# Editing an antibody Fv against a bacterial cupin domain-containing protein

Target sequence: MESFVVKRNACSHHEIFPGVHIYTAAGEAMMLSLVEFDPGAVVESHSHPHEQVGLLLEGELTFTIGDHQETVQPGDMWRIPGGVVHSAVAGDQPVKALDVFHPIREDYL

Starting Fv: VH: QVQLVQSGAEVKKPGASVKVSCKASGYNLTYRRFHWVRQAPGQGLEYMGWIKFSRGNTNYAQKFQGRVTMTRDTSISTVYMEVRRLRSDDTAVYYCATRKLQTYVWGQGTLVTVSS VL: DIVMTQSPSSLSASVGDRVTITCRASQNVGYNLHWYQHEPGKAPKLLIYANSKLYGGVTSRFSGSGSGTDFTLTISTLQPEDFATYYCLQYGPYDITFGGGTKVDIK

Here is the predicted structure of the unmutated complex.
């Protein structure tokens, strides 16, 4: 049986876009993805069938979700239904965010 | 990096069974799903189904229900795909695959020839 | 289930030709449409992901366009190594759905 606690250095790491790094840990049905953005880094417009919710931990992040655009501050949260096109742009400081996916992003394992 | 290494080519007679193995190496396999796909000579790719490594639960494409069994052995990081009651039209290259970012990591393929 | 309908099923073309292959999904898949190249005896090779994004190392002769239900793969200037079968794919959380393939043969 794997450990109940996943230490940061045991997470799966991926650079999914230039300057956008994720650190993931999955359970059976849900996945946590800690996201670190370099200043100005971009998550390009994309979609996936997984529902995505999250919160901003540090920095400033501008989301485009469908036709809606909004800059979020630490403590703000988002909810993106499956299939909705979205993108994000980090401000001029490093950004940390936490995403949760359901079902798990097998591409991020 | 995840790598998938499949068992070698097999020659079988009609009515026999074949069990192809796919050994995964790399990082955490627990929540990964492994897919099986085949290509008969001169034909397109044909999806067969998947097995989830952790629980061993499966989903088979309708064409293969009742003839295909997928299993896994967690102790040796291996998934298996078995086709029973082989027919000549089961001659194909069989591939295992698992998701990685935008693409799939594929095994090298296993040629199964069914001939009398 | 999503059905991917690909056309044409085959075509003949010469080196240097522009080739266009279409794929229609039975329901809206957004940008979740990918293009693969497949040569017999080799594993399928990803060309275009998320509708229009070129996979690393793939020549810019390949491009993808469309969205929702109607998608196009274009080979701008056909080369000898491009004679292969091309598939559109949609990745679900639990399955893969393939188009029927388009075989591109030398004229």
């Amino acid at each position: 049986m794997e450990s109940f606690v996943v230490k940061r250095n045991a997470c799966s790491h991926h650079e999914i876009f230039p300057g956008v790094h994720i650190y993931t840990a999955a359970g059976e049905a849900m996945m946590l993805s800690l996201v670190e953005f370099d200043p100005g880094a971009v998550v390009e417009s994309h979609s996936h069938p997984h529902e995505q919710v999250g919160l901003l931990l540090e920095g400033e992040l501008t989301f485009t979700i469908g036709d809606h655009q909004e800059t979020v501050q630490p403590g703000d949260m988002w909810r993106i239904p499956g299939g909705v096109v979205h993108s994000a742009v980090a401000g001029d400081q490093p950004v940390k965010a936490l995403d949760v996916f359901h079902p798990i992003r097998e591409d991020y394992l | 990096q995840v790598q998938l290494v499949q068992s070698g080519a097999e020659v079988k007679k009609p009515g026999a069974s074949v069990k192809v193995s796919c050994k995964a190496s790399g990082y955490n396999l627990t929540y990964r799903r492994f897919h099986w796909v085949r290509q008969a000579p001169g034909q397109g790719l044909e999806y067969m189904g998947w097995i989830k490594f952790s629980r061993g639960n499966t989903n088979y494409a309708q064409k293969f229900q009742g003839r295909v069994t997928m299993t896994r052995d967690t102790s040796i990081s291996t998934v298996y795909m078995e086709v029973r009651r082989l027919r000549s039209d089961d001659t194909a290259v069989y591939y295992c695959a698992t998701r990685k970012l935008q693409t799939y990591v594929w095994g090298q393929g296993t040629l199964v020839t069914v001939s009398s | 289930d999503i059905v991917m309908t690909q056309s044409p099923s085959s075509l003949s073309a010469s080196v240097g030709d522009r080739v266009t292959i279409t794929c229609r999904a039975s329901q809206n898949v957004g940008y979740n449409l990918h293009w693969y190249q497949h040569e017999p005896g080799k594993a399928p090779k990803l060309l275009i992901y998320a509708n229009s994004k070129l996979y690393g190392g793939v020549t810019s002769r390949f491009s993808g366009s469309g969205s929702g239900t109607d998608f196009t793969l274009t080979i701008s200037t056909l080369q000898p190594e491009d004679f292969a079968t091309y598939y559109c794919l949609q990745y679900g959380p639990y399955d893969i759905t393939f188009g029927g393939g388009t075989k591109v043969d030398i004229k």

Binder residues carry H: for the heavy chain or L: for the light chain, and target residues have no prefix. Numbering is sequential along each chain and follows no antibody scheme.

The site on this cupin domain-containing protein had two parts. The heavy chain faced an acidic surface formed by Glu2, Glu28, Glu106 and Asp107, with hydrophobic Leu109 alongside. The light chain met the loop from Glu44 to His50, together with Val85 and Pro103.

Every structure and binding outcome here came from a computed prediction, and none was measured. Each variant was built on, and compared with, the best design up to that point, called the reference.

## The first and second CDRs

With H:p.Lys52Ser and L:p.Asn32Phe in place, predicted binding was far weaker than for the reference. H:Lys52 had formed a salt bridge with Glu28, which a short, neutral serine cannot reproduce, while L:Asn32 had made no consistent contact. The variant could not be placed reliably on the target, so the lost charge, the bulky new ring or both may have been responsible.

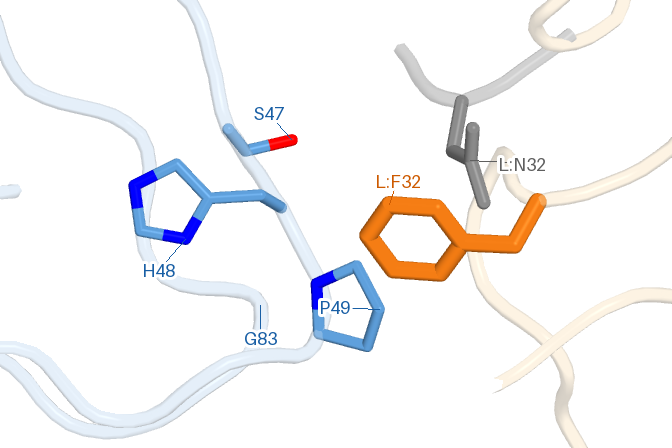
L:p.Asn32Phe is shown near Ser47, His48, Pro49 and Gly83, with the old side chain gray, the new one orange and target residues blue. Dashes in these pictures mark polar contacts in a single prediction; the text follows the consensus of the predictions, so the two can differ.

The binder with H:p.Arg32Tyr and L:p.Tyr31Asp was a far weaker predicted hit than the reference. H:Arg32 had rested against Leu109 and hydrogen-bonded to its backbone, and L:Tyr31 had leaned on Val85. No trustworthy structure emerged. Removing a positive charge while adding a negative one plausibly suited this acidic site poorly, but the two effects could not be separated.

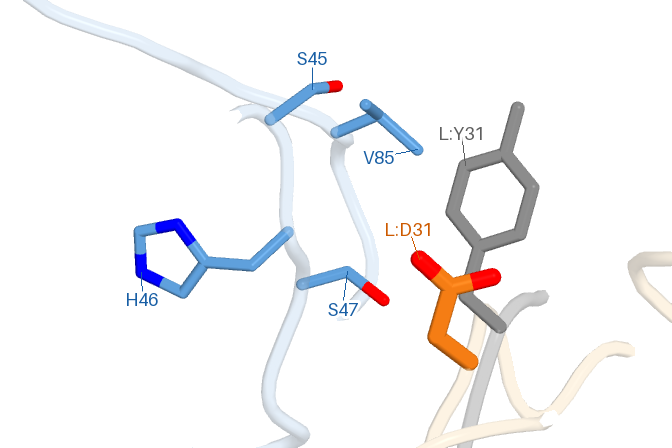
L:p.Tyr31Asp is shown with Ser45, His46, Ser47 and Val85.

## The interface tyrosines and their neighbors

The variant combining L:p.Tyr31Thr and L:p.Tyr94Asp was predicted to bind about as well as the reference, which stayed unchanged. The two rings had contacted Val85 and Pro103, respectively, and neither replacement held a lasting contact. L:Pro93 also left Pro49. The contacts did not explain why these losses cost so little.

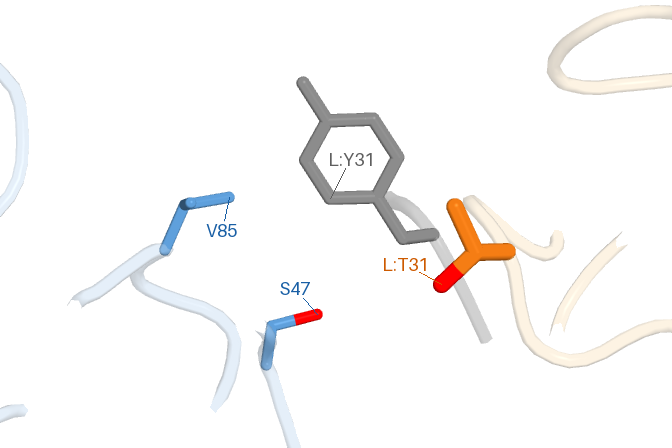
L:p.Tyr31Thr is shown with Ser47 and Val85.

The pair H:p.Tyr31Thr and H:p.Arg32Leu was computed to be strongly affinity-lowering. H:Tyr31 had spread across Ala26, Gly27, Glu28 and Leu109, beside H:Arg32 and its bond to the Leu109 backbone. Threonine offers much less surface, and a leucine side chain cannot hydrogen-bond. Either loss might have mattered, but the modelled complex was too uncertain to inspect.

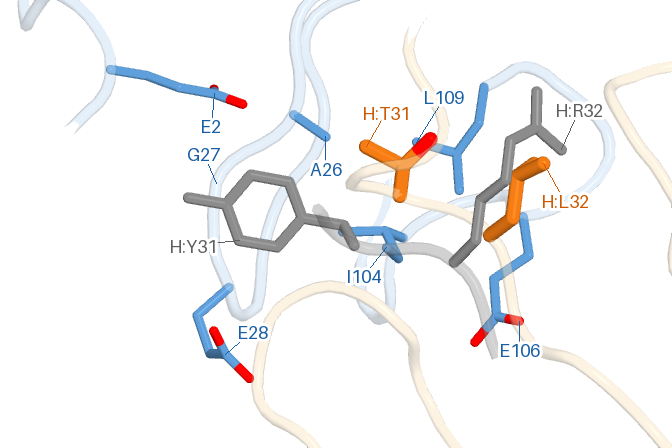
H:p.Tyr31Thr and H:p.Arg32Leu are laid onto the earlier design's pose, with Glu2, Ala26, Gly27, Glu28, Ile104, Glu106 and Leu109.

The binder bearing H:p.Thr30Pro and L:p.Tyr31Trp was expected to stick about as well as the reference, and was not kept. H:Pro30 lay against Glu2 where threonine had hydrogen-bonded to it, and L:Trp31 gave up Val85 without finding a steady partner. The binder shifted, bringing H:Tyr27 onto Ala10 and H:Asn28 onto Leu109. Those gains may have offset losing the salt bridges from H:Arg99 to Asp107 and L:Lys53 to Glu44, along with the contact between L:Pro93 and Pro49.

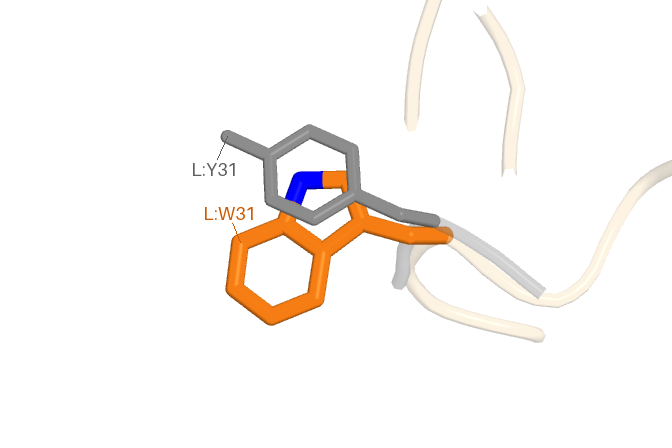
L:p.Tyr31Trp is shown with the old binder laid onto the new pose and no target residue close enough to draw.

## Heavy-chain charges facing Glu28 and Asp107

With H:p.Lys100Tyr in place, modelled binding was far weaker than for the reference. This CDR-H3 lysine had only grazed Asp107, and the tyrosine variant had no dependable placement. Direct contacts did not account for so large a drop. The lysine may have supplied longer-range attraction to the acidic surface or supported the loop's shape.

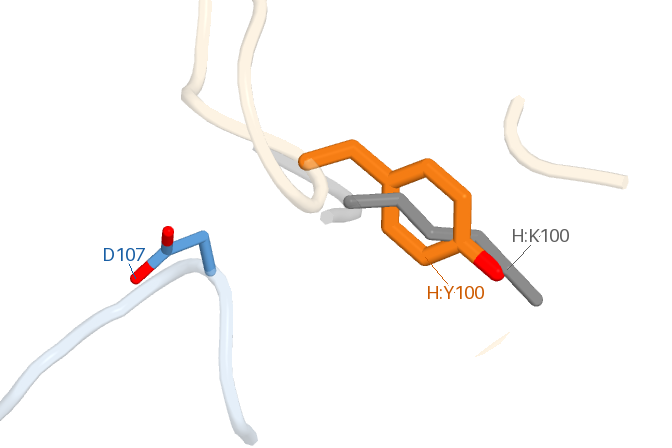
H:p.Lys100Tyr is shown with Asp107.

The binder with H:p.Arg55Asn was a stronger predicted hit and became the reference. In CDR-H2, H:Arg55 had lain against Glu28 without forming a salt bridge, whereas the smaller asparagine hardly reached it. No new contact explained the gain. Perhaps the arginine had crowded a spot where H:Lys52 already provided the countercharge.

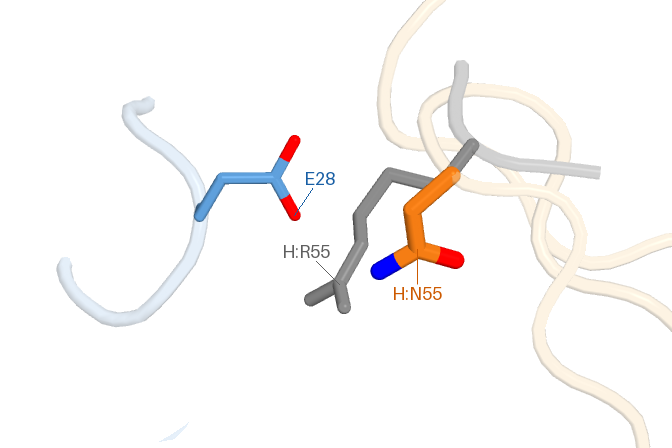
H:p.Arg55Asn is shown with Glu28.

The H:p.Arg99Lys variant was expected to bind less avidly than the new reference. Lysine at this CDR-H3 position still touched Glu106 and Asp107, but the salt bridge to Asp107 disappeared, and H:Tyr31 lost contact with Ile104. Positive charge alone was apparently insufficient: arginine's longer reach and flat guanidinium group probably fitted the carboxylate better.

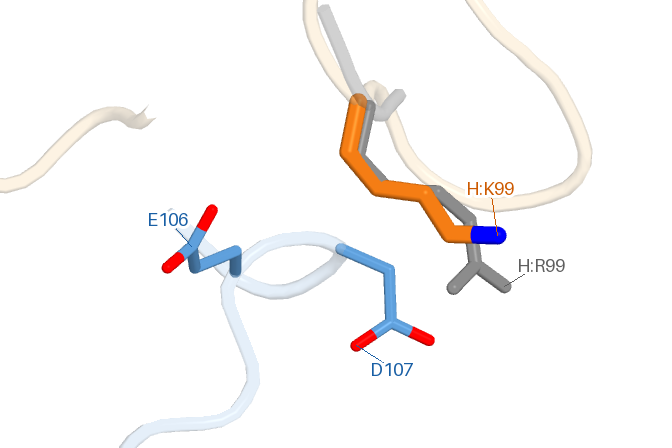
H:p.Arg99Lys is shown with Glu106 and Asp107.

## The light chain around Ser47 and Pro103

Variant L:p.Gly30Ile was predicted to be affinity-lowering. The CDR-L1 glycine had only brushed Ser47, and isoleucine gained a backbone hydrogen bond there, so the contacts did not explain the decline. A branched residue may have strained a loop that relied on glycine's conformational freedom.

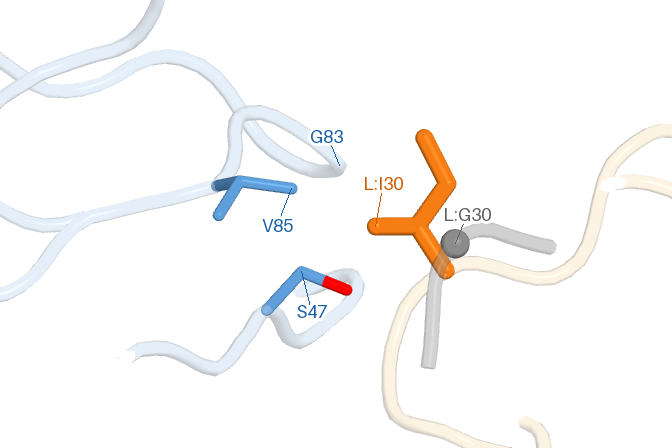
L:p.Gly30Ile is shown with Ser47, Gly83 and Val85.

The binder bearing L:p.Tyr94Arg was modelled as sticking far worse than the reference. The CDR-L3 tyrosine had sat against Pro103, and with arginine no credible binding arrangement was found. Aspartate had been tolerated here in an earlier paired edit, so ring loss alone was an unlikely explanation. Arginine's length or positive charge may have been the difficulty.

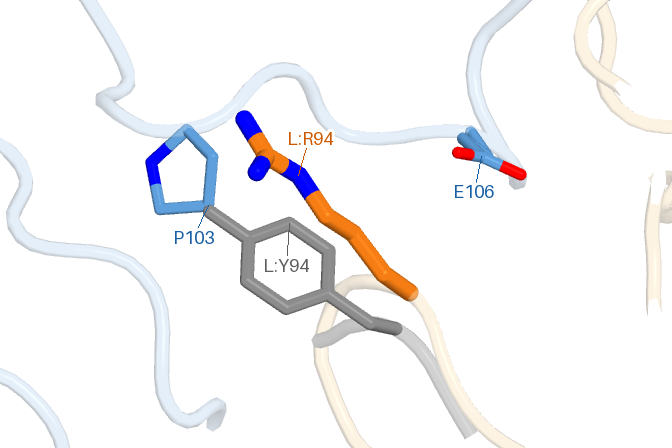
L:p.Tyr94Arg is shown with Pro103 and Glu106.

With H:p.Tyr104Leu and L:p.Tyr31Leu in place, predicted binding was far stronger than for the reference, and both edits were carried forward. In the outgoing reference, L:Tyr31 had contacted Ser45. Leucine nestled against Ser45, His46 and Val85 and made a backbone hydrogen bond to Ser47, as did L:Val29 and L:Asn32. H:Lys52 gained a bond to the Glu28 backbone, while L:Lys53 lost its salt bridge with Glu44.

A medium-sized hydrophobic side chain may have seated CDR-L1 in a way that threonine, tryptophan and aspartate had not. However, although neither residue at H:104 held a steady target contact, an indirect contribution from that CDR-H3 edit could not be excluded.

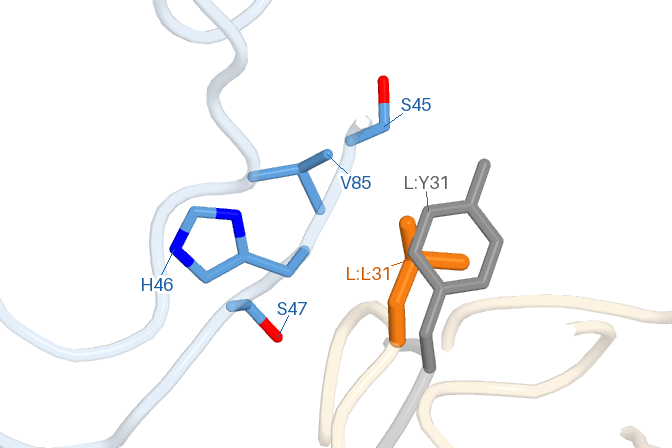
L:p.Tyr31Leu is shown with Ser45, His46, Ser47 and Val85.

## The acidic surface and Pro49

The binder with H:p.Arg33His was a far weaker computed hit than the reference. Histidine at this CDR-H1 position preserved the packing and backbone hydrogen bond with Glu106, but an ordinary hydrogen bond replaced the salt bridge. H:Tyr31 also came away from Leu109. Since histidine is mostly uncharged at neutral pH, the result suggested that Glu106 needed a charged partner.

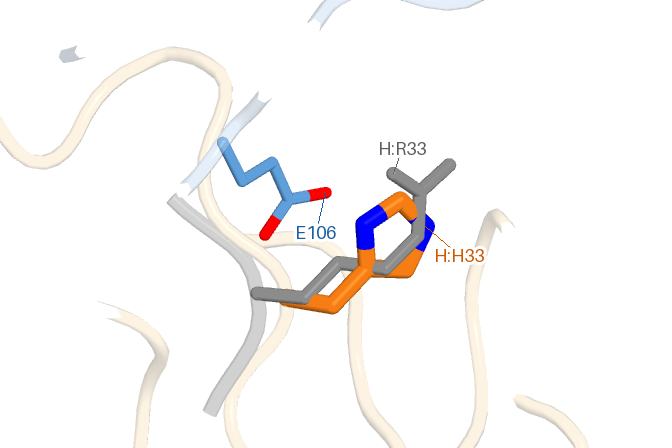
H:p.Arg33His is shown with Glu106.

The variant carrying H:p.Leu101Asn and L:p.Pro93Asn was predicted to bind far less avidly than the reference. H:Leu101 had pressed against His14 and shared a backbone-to-backbone hydrogen bond with Asp107, while L:Pro93 had met Pro49 and Pro103. The new contacts could not be established with confidence. Both edits made nonpolar contact points polar, and either could have caused the drop.

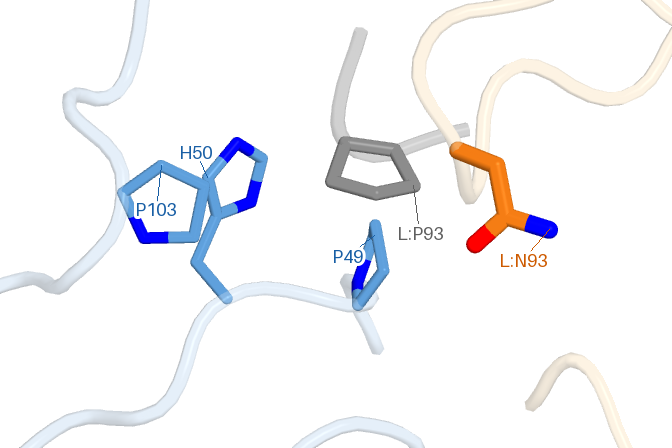
L:p.Pro93Asn is laid onto the earlier design's pose, with Pro49, His50 and Pro103.

The pair H:p.Tyr31Arg and L:p.Lys53Leu was computed to be affinity-enhancing, and this variant became the reference. H:Arg31 no longer touched Glu28 but retained the tyrosine's packing against Ala26, Gly27, Ile104 and Leu109. It added a salt bridge with Glu2 and hydrogen bonds to the Ala26 and Gly27 backbones. In CDR-L2, L:Leu53 stayed against Glu44 but lacked lysine's bond to the Ser45 backbone.

Elsewhere, H:Asn28 reached Leu109, H:Lys52 lost its bond to the Glu28 backbone, and H:Arg99 left Glu106. Arginine's combination of packing and polar bonds offered a plausible reason for the gain, though neither edit was tested alone.

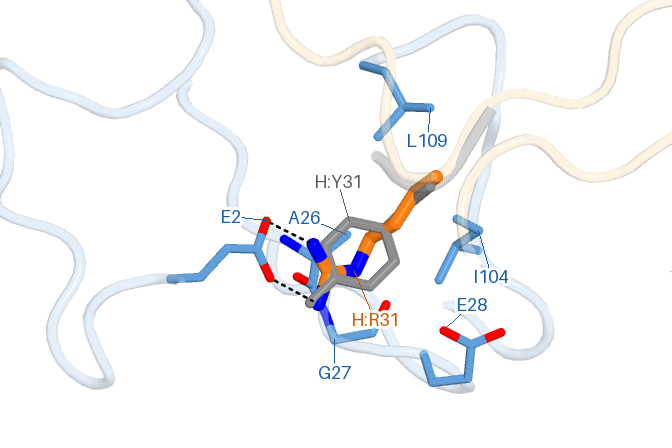
H:p.Tyr31Arg is shown with Glu2, Ala26, Gly27, Glu28, Ile104 and Leu109.

The binder bearing L:p.Pro93Gly was expected to stick far worse than the reference. Proline had rested on Pro49, which glycine scarcely reached. The losses extended into CDR-L1, where L:Val29 and L:Leu31 lost their backbone bonds to Ser47 and L:Leu31 left His46. The rigid proline ring may therefore have helped position both light-chain loops.

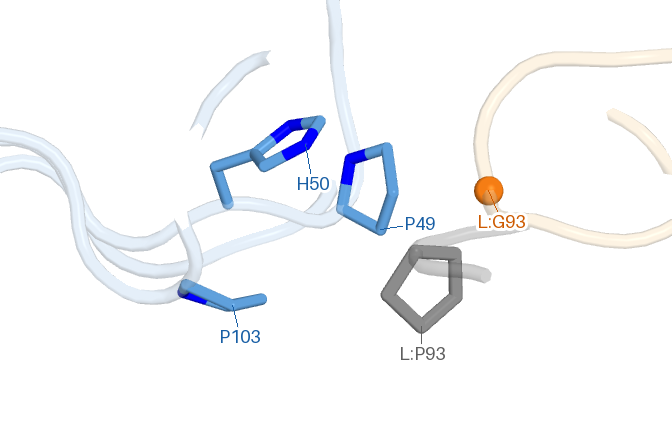
L:p.Pro93Gly is shown with Pro49, His50 and Pro103.

## The whole interface

The best design carried H:p.Tyr31Arg, H:p.Arg55Asn, H:p.Tyr104Leu, L:p.Tyr31Leu and L:p.Lys53Leu. Its interface was modelled with confidence, and its predicted binding was far stronger than that of the starting Fv.

Final Fv: VH: QVQLVQSGAEVKKPGASVKVSCKASGYNLTRRRFHWVRQAPGQGLEYMGWIKFSNGNTNYAQKFQGRVTMTRDTSISTVYMEVRRLRSDDTAVYYCATRKLQTLVWGQGTLVTVSS VL: DIVMTQSPSSLSASVGDRVTITCRASQNVGLNLHWYQHEPGKAPKLLIYANSLLYGGVTSRFSGSGSGTDFTLTISTLQPEDFATYYCLQYGPYDITFGGGTKVDIK

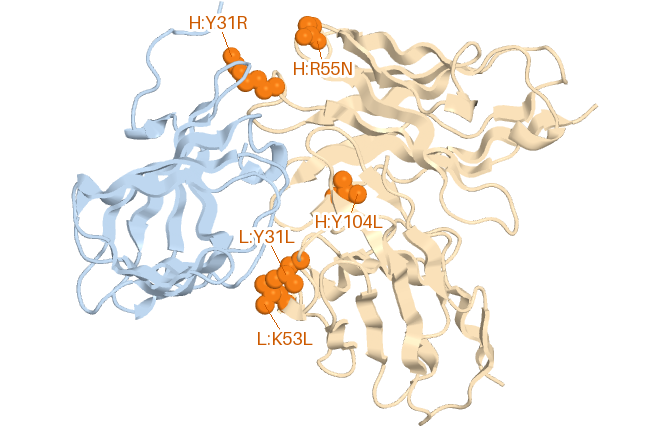
The final complex is shown with the target pale blue, the binder pale orange and side chains that differ from the start as orange spheres.

On the heavy chain, the predictions favored well-placed positive charges: H:Arg33 at Glu106 and H:Arg99 at Asp107, where even histidine and lysine, respectively, fell short. They also favored lysine over tyrosine at H:100, yet neutral asparagine over arginine at H:55. Paired edits gave less direct support for H:Arg31 at Glu2, H:Arg32 at Leu109, H:Lys52 at Glu28 and nonpolar H:Leu101 at His14.

On the light chain, they favored flexible L:Gly30, rigid L:Pro93 against Pro49, and a CDR-L1 backbone bonded to Ser47, with leucines at L:31 and L:53 supported only alongside their partner edits. They argued against branched bulk at L:30, glycine at L:93, arginine at L:94, and stripping the heavy chain of its salt bridges to the acidic surface.